# Fitting a minibinder to a DUF3240 protein

The starting design was an 80-residue helical minibinder, set against a DUF3240 domain-containing protein from Betaproteobacteria.

Target sequence: MESALLTLNVPPALEEALVDWLLEQPHVQGFTSMQVYGHGSGASAMSVGEQVLGRQKRTQFMLHGEVSGLERLLQDLRQEYPRAGLHYFLSPVISAGPIAGESPE

Starting binder: SARVDALLANPRFREEALQLARQYAGDDIEGMLDSPQKVRRLKASLHGLATEFSGVELEADEVDELKDRVAALYRERQAQ

The binder sat mainly on its fourth helix. There, Arg40 lay against the target's Ala17, Asp20 and Trp21 and formed a salt bridge with its Glu24. Arg41 rested on target Glu80 and Tyr81, Ala44 on target Leu14 and Tyr81, and His47 on target Pro11 and Leu14. In the following loop, Val56 met target Ser47 and Glu57 paired with target Arg58, while Ala60 in helix 5 touched target Ala13.

Every structure here, and every gain, loss or tie, was computed rather than measured.

## Helix 2 and the middle of helix 4

The first swap, Q23M, replaced a helix 2 glutamine that had no lasting contact with the target. Predicted affinity fell, and the complex could not be modelled with confidence, leaving no contacts to explain why.

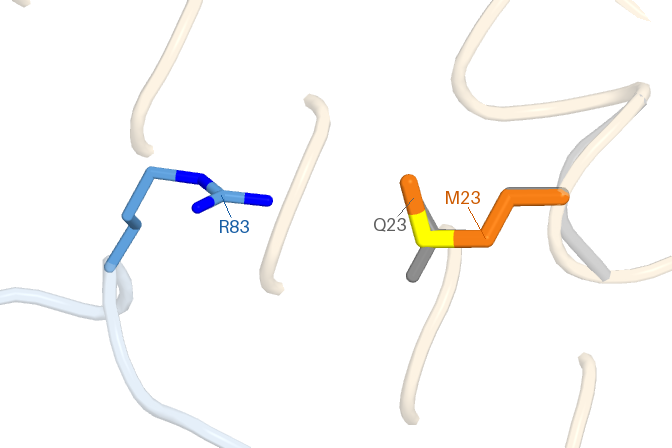
Q23M near target Arg83, overlaid on the earlier pose, with the old side chain gray, the new one orange and target residues blue. These views use one predicted model apiece and draw its polar contacts as dashes; the text goes by what most predictions agree on, which may be fewer bonds.

S45D changed a helix 4 serine that also lacked a steady partner. This design outperformed the start in silico and became the running best. Asp45 only grazed target Arg83, but a negative charge near that positive side chain was plausibly helpful.

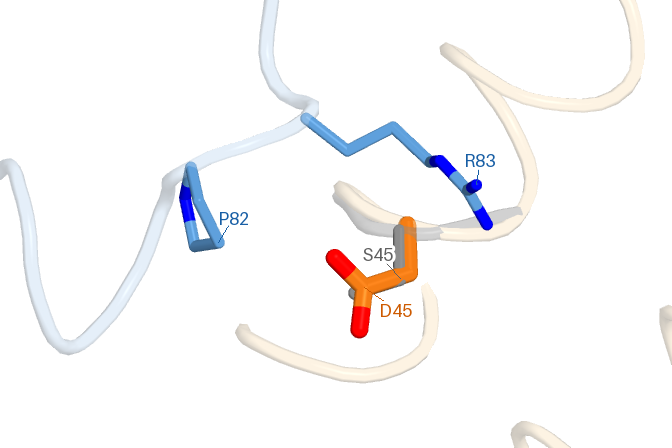
S45D with target Pro82 and Arg83.

R41L, A44L and A60L put leucines where the binder had met target Glu80 and Tyr81 (Arg41), Leu14, Tyr81 and Ala84 (Ala44), and Ala13 (Ala60). Predicted binding was sharply reduced, and no reliable pose emerged. Alanines at an interface often occupy tight spaces, so crowding was one possible cause.

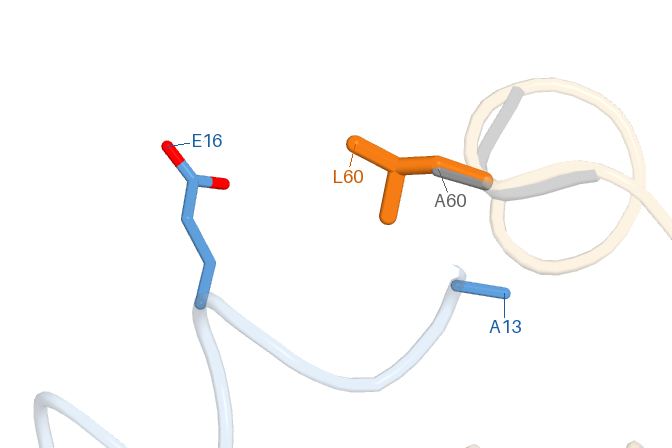
A60L, overlaid on the earlier pose, with target Ala13 and Glu16.

## The loop and the contact face of helix 4

E57F exchanged the loop glutamate, which had formed a salt bridge with target Arg58, for an aromatic ring. The design underperformed in silico. Phe57 lay against target Pro11, Ala45, Met46, Ser47 and Arg58, and its backbone hydrogen-bonded to that of Met46. The wider contact apparently did not repay the lost charge pair.

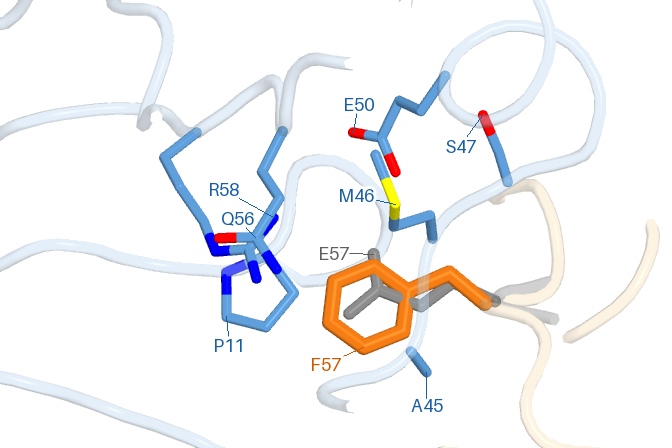
E57F with target Pro11, Ala45, Met46, Ser47 and Arg58.

Next came R40L and E52Q. Arg40 had stretched across target Ala17, Asp20, Trp21 and Tyr81 to pair with Glu24, while the binder's Glu52 had no steady contact. Predicted affinity fell. Leu40 fitted against target Ala17, Leu18, Trp21 and Tyr81, and Gln52 stayed unengaged. The binder's Arg41 gained a salt bridge to target Glu80 and its Val63 reached target Ala13, but losing the link to Glu24 probably mattered more.

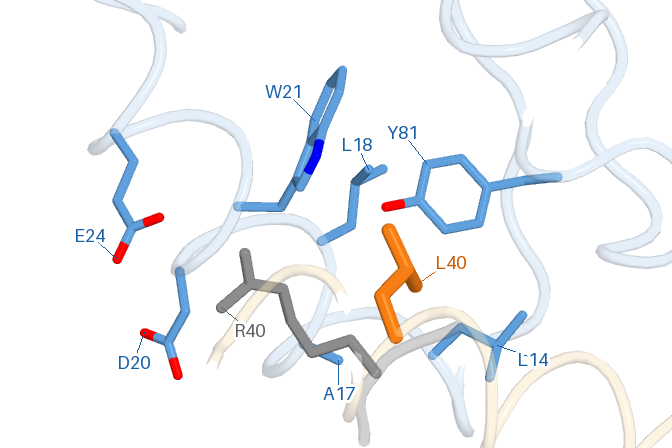
R40L with target Ala17, Leu18, Asp20, Trp21, Glu24 and Tyr81.

K43H, A44E and L49F all lay in helix 4. Lys43 had brushed target Leu14, Ala44 had nestled among target Leu14, Tyr81 and Ala84, and Leu49 had no regular partner. The design underperformed badly in silico and gave no trustworthy pose. Pushing a larger, charged residue into the nonpolar space at position 44 was a likely contributor.

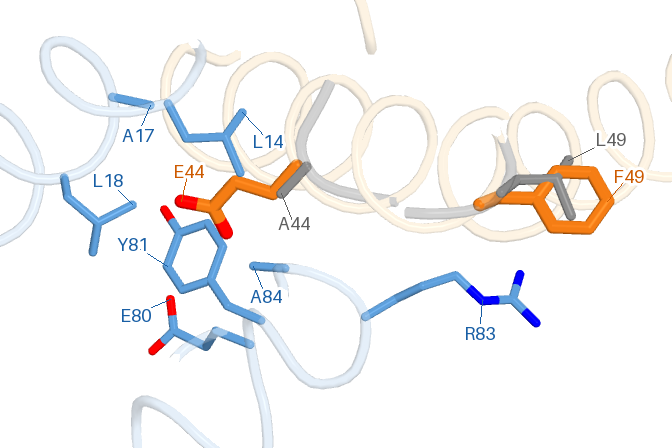
A44E and L49F, overlaid on the earlier pose, with target Leu14, Tyr81, Arg83 and Ala84.

A44M revisited that space, alongside G48D, at a glycine that had skimmed target Arg83, and A60G, at the alanine on target Ala13. Predicted affinity fell steeply, again without a dependable pose. Methionine may have been too bulky, though glycine can also destabilize a helix, and the swaps could not be separated.

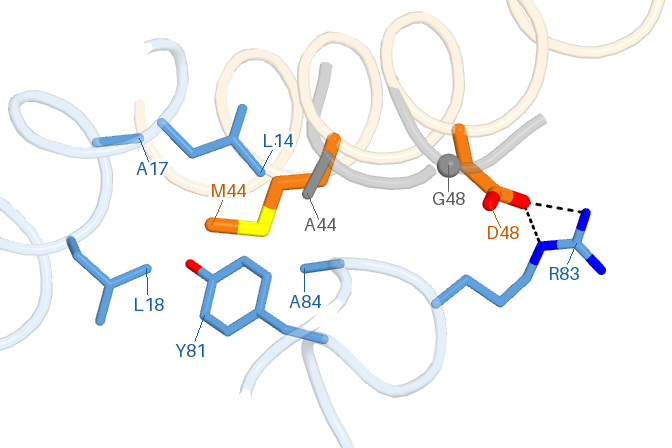
A44M and G48D with target Leu14, Tyr81, Arg83 and Ala84.

R41M and D45E altered the arginine on target Glu80 and Tyr81 and the aspartate at the edge of target Arg83. Predicted binding was greatly reduced. Glu45 made a salt bridge with Arg83, but Met41 touched only Glu80. Losing the Tyr81 contact and the positive charge at position 41 may have outweighed the new pair.

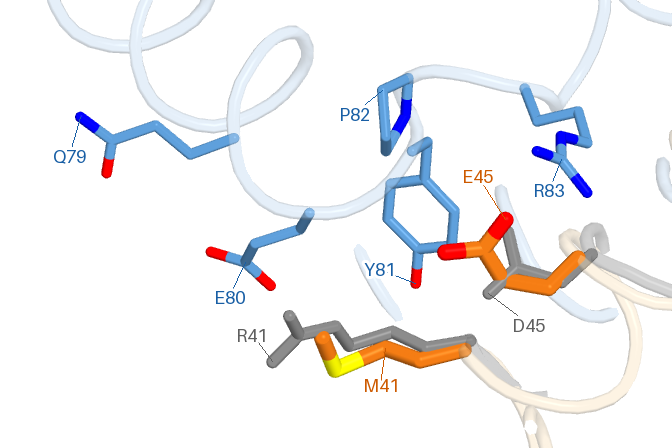
R41M and D45E with target Glu80, Tyr81 and Arg83.

K43Q and L49V changed the lysine that had brushed target Leu14 and the leucine without a steady partner. Here predicted affinity fell. Gln43 still only brushed Leu14, Val49 just reached target Arg83, and the binder's Glu16 gained a salt bridge to that arginine. These contacts did not explain the decline.

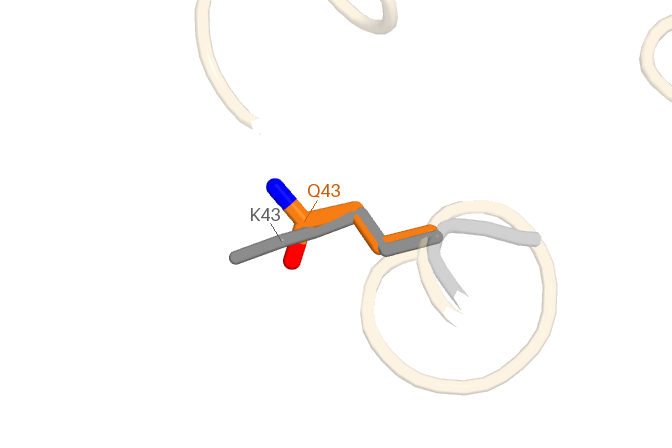
K43Q, with no target residue close enough to be drawn.

## Around the binder's two interface arginines

L20Y, R41V and L58K came together. The binder's Leu20, in helix 2, had lightly touched target Arg83, Arg41 had rested on target Glu80 and Tyr81, and the loop's Leu58 had grazed target Ala13. The design underperformed by a wide margin in silico. Tyr20 lay against Arg83 and hydrogen-bonded to it, while Val41 and Lys58 kept their predecessors' partners. The contacts gave no clear reason, although position 41 had again lost its charge beside Glu80.

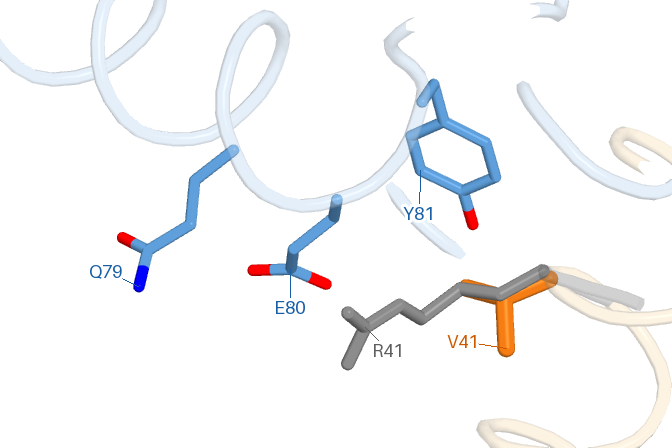
R41V with target Gln79, Glu80 and Tyr81.

L20G and R40Y replaced that same leucine near target Arg83 and the arginine that spanned target Trp21 to reach Glu24. Predicted affinity dropped sharply, and the pose became uncertain. Tyrosine could not supply arginine's charge, and glycine may have loosened helix 2.

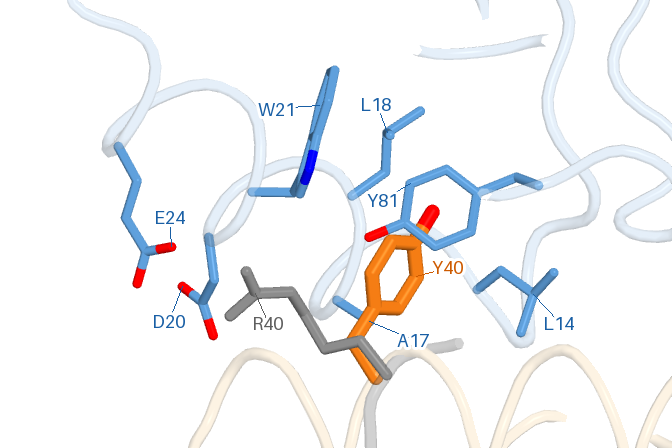
R40Y with target Ala17, Asp20, Trp21, Glu24 and Tyr81.

## The edges of the interface

Q37F, K43F and L49A involved three helix 4 residues, of which only Lys43 had touched the target, faintly, at Leu14. Predicted binding was essentially unchanged, and the running best stayed. Phe37 settled on target Glu24 and Phe43 on target Leu14, while Ala49 grazed target Arg83 and the binder's Glu16 paired with it. Any benefit from the rings may have been offset by trimming Leu49.

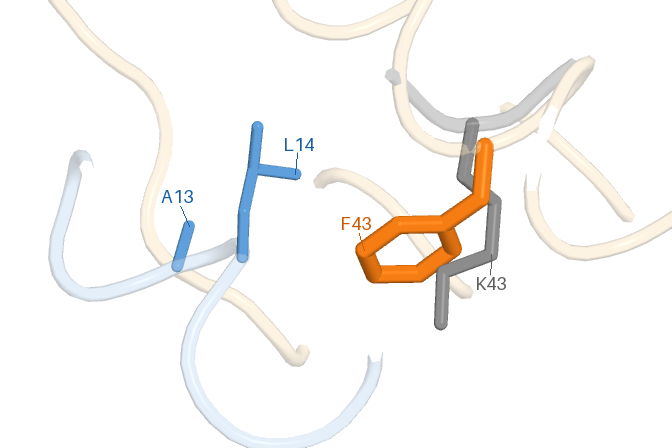
K43F with target Ala13 and Leu14.

E57D shortened the loop's partner for target Arg58 by one carbon. Predicted binding was reduced. Asp57 kept the salt bridge but sat near the target's negatively charged Glu50. Glutamate's extra reach may have balanced attraction and repulsion better.

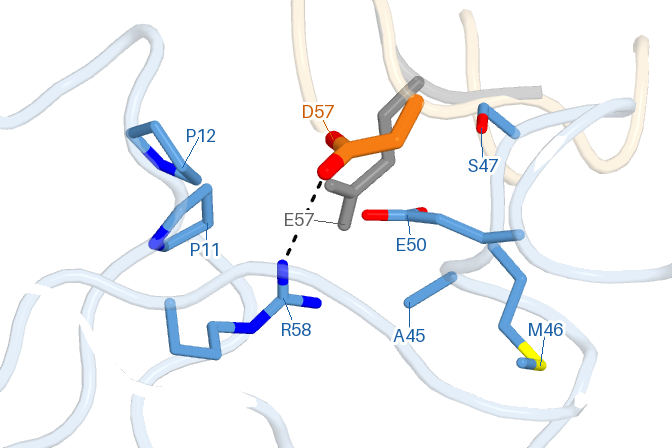
E57D with target Glu50 and Arg58.

Q23E and K43Y changed the unengaged glutamine in helix 2 and the lysine beside target Leu14. Predicted affinity rose, making this the running best. Glu23 formed a salt bridge with target Arg83, as Asp45 now did too. Tyr43 lay on target Leu14 and hydrogen-bonded to the backbone of target Ala13, which phenylalanine's side chain could not do. Either swap, or both, could have supplied the gain.

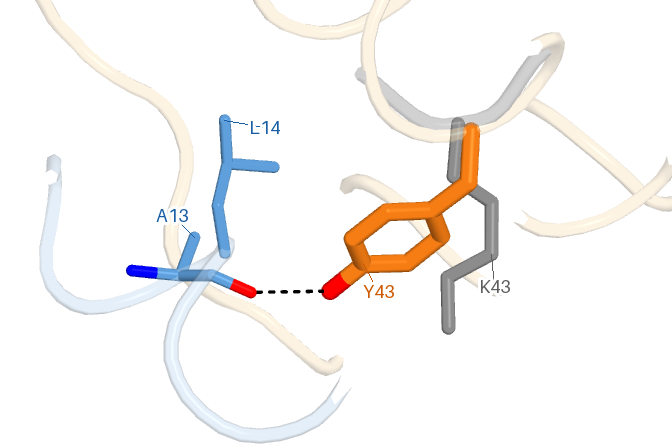
K43Y with target Ala13 and Leu14.

R22Q removed a charge from helix 2, at a residue with no steady target contact. The design performed about the same in silico and was not kept. Gln22 also stayed clear of the target, consistent with a position that mattered little.

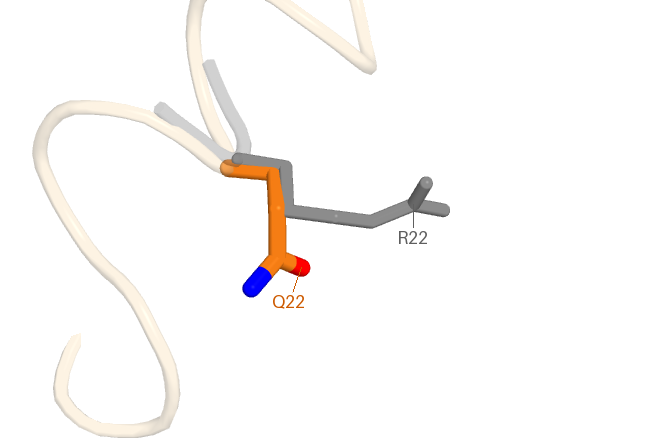
R22Q, with no target residue near enough to be drawn.

## Facing the target's Arg83 and Leu14

Y43K and D45G replaced the tyrosine on target Ala13 and Leu14 and the aspartate paired with target Arg83. Predicted affinity fell a long way. Lys43 merely brushed Leu14, and Gly45 had no steady contact. The binder's Glu52 took over from Glu23 at Arg83, and its Glu57 sat near target Glu50. Giving up both the ring and the aspartate probably weakened two sides of the interface.

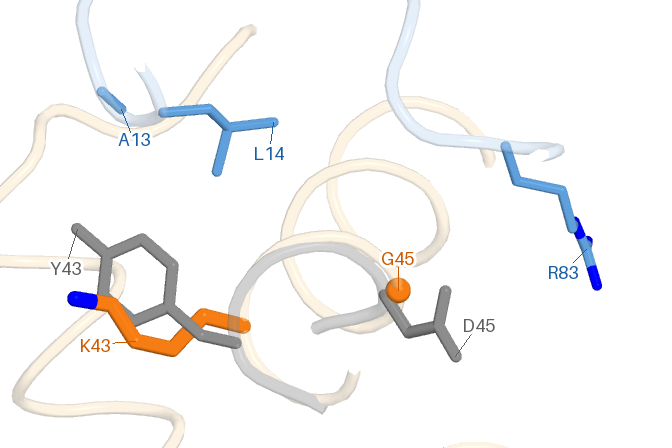
Y43K and D45G with target Ala13, Leu14 and Arg83.

D45W changed only the aspartate bridged to target Arg83. Predicted binding was strongly reduced. Trp45 rested on target Pro82 and hydrogen-bonded to the backbone of target Glu80, and the binder's Glu52 again replaced Glu23 at Arg83. This single swap suggested that a small acid suited position 45 far better than a large ring.

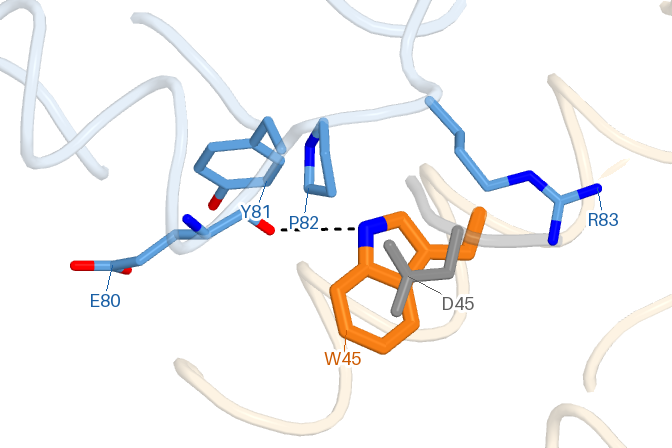
D45W with target Glu80, Pro82 and Arg83.

H47F changed the histidine on target Pro11 and Leu14, together with D61E and D64S at helix 5 residues that had no steady contacts. Predicted binding was improved, and all three swaps entered the running best. Phe47 covered target Ala13 as well as Pro11 and Leu14, while Glu61 and Ser64 stayed unengaged and Glu23 lost its salt bridge. A nonpolar ring on a nonpolar patch was the likeliest reason, though it was never tested alone.

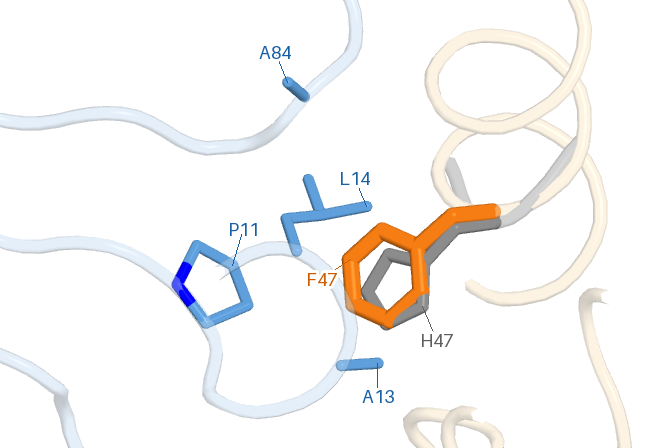
H47F with target Pro11, Ala13, Leu14 and Ala84.

R40N, R41E and A44V altered the arginine reaching target Glu24, the arginine on target Glu80 and Tyr81, and the alanine on Tyr81. The design underperformed in silico. Asn40 retained only target Ala17, and Glu41 placed a negative charge beside target Glu80. Val44 touched target Leu14 and Tyr81, and the binder's Glu57 reached target Pro11, but these additions apparently could not make up for the arginines.

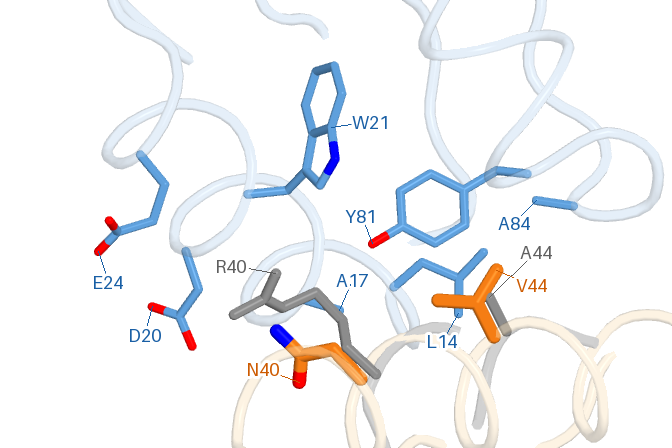
R40N and A44V with target Leu14, Ala17, Trp21, Glu24 and Tyr81.

## The final design

The best design overall carried Q23E, K43Y, S45D, H47F, D61E and D64S. It far outperformed the start in silico, and its interface was modelled with confidence.

Final binder: SARVDALLANPRFREEALQLAREYAGDDIEGMLDSPQKVRRLYADLFGLATEFSGVELEAEEVSELKDRVAALYRERQAQ

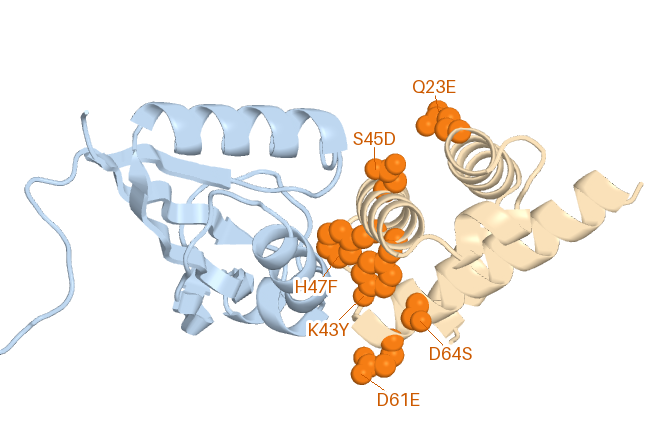
The final complex, with the target pale blue, the binder pale orange and the side chains that differ from the start as orange spheres.

## What this target wants

The predictions favored an interface carried by binder helix 4, with aromatic rings on the target's nonpolar patch: Tyr43 on Leu14, bonded to the Ala13 backbone, and Phe47 across Pro11, Ala13 and Leu14. Around that patch they favored matching charges: Arg40 reaching over target Trp21 to Glu24, Arg41 on target Glu80 and Tyr81, Asp45 facing target Arg83, and the loop's Glu57 facing target Arg58. Small alanines remained at position 44, on target Tyr81, and position 60, on target Ala13.

The predictions argued against replacing either arginine or enlarging Ala44, although those swaps always came with others. Single swaps argued more directly against tryptophan at 45, phenylalanine or aspartate at 57, and methionine at 23. Extra contact was a poor guide on its own, as predicted affinity fell whenever it came at the cost of the charge pair at position 40, 45 or 57.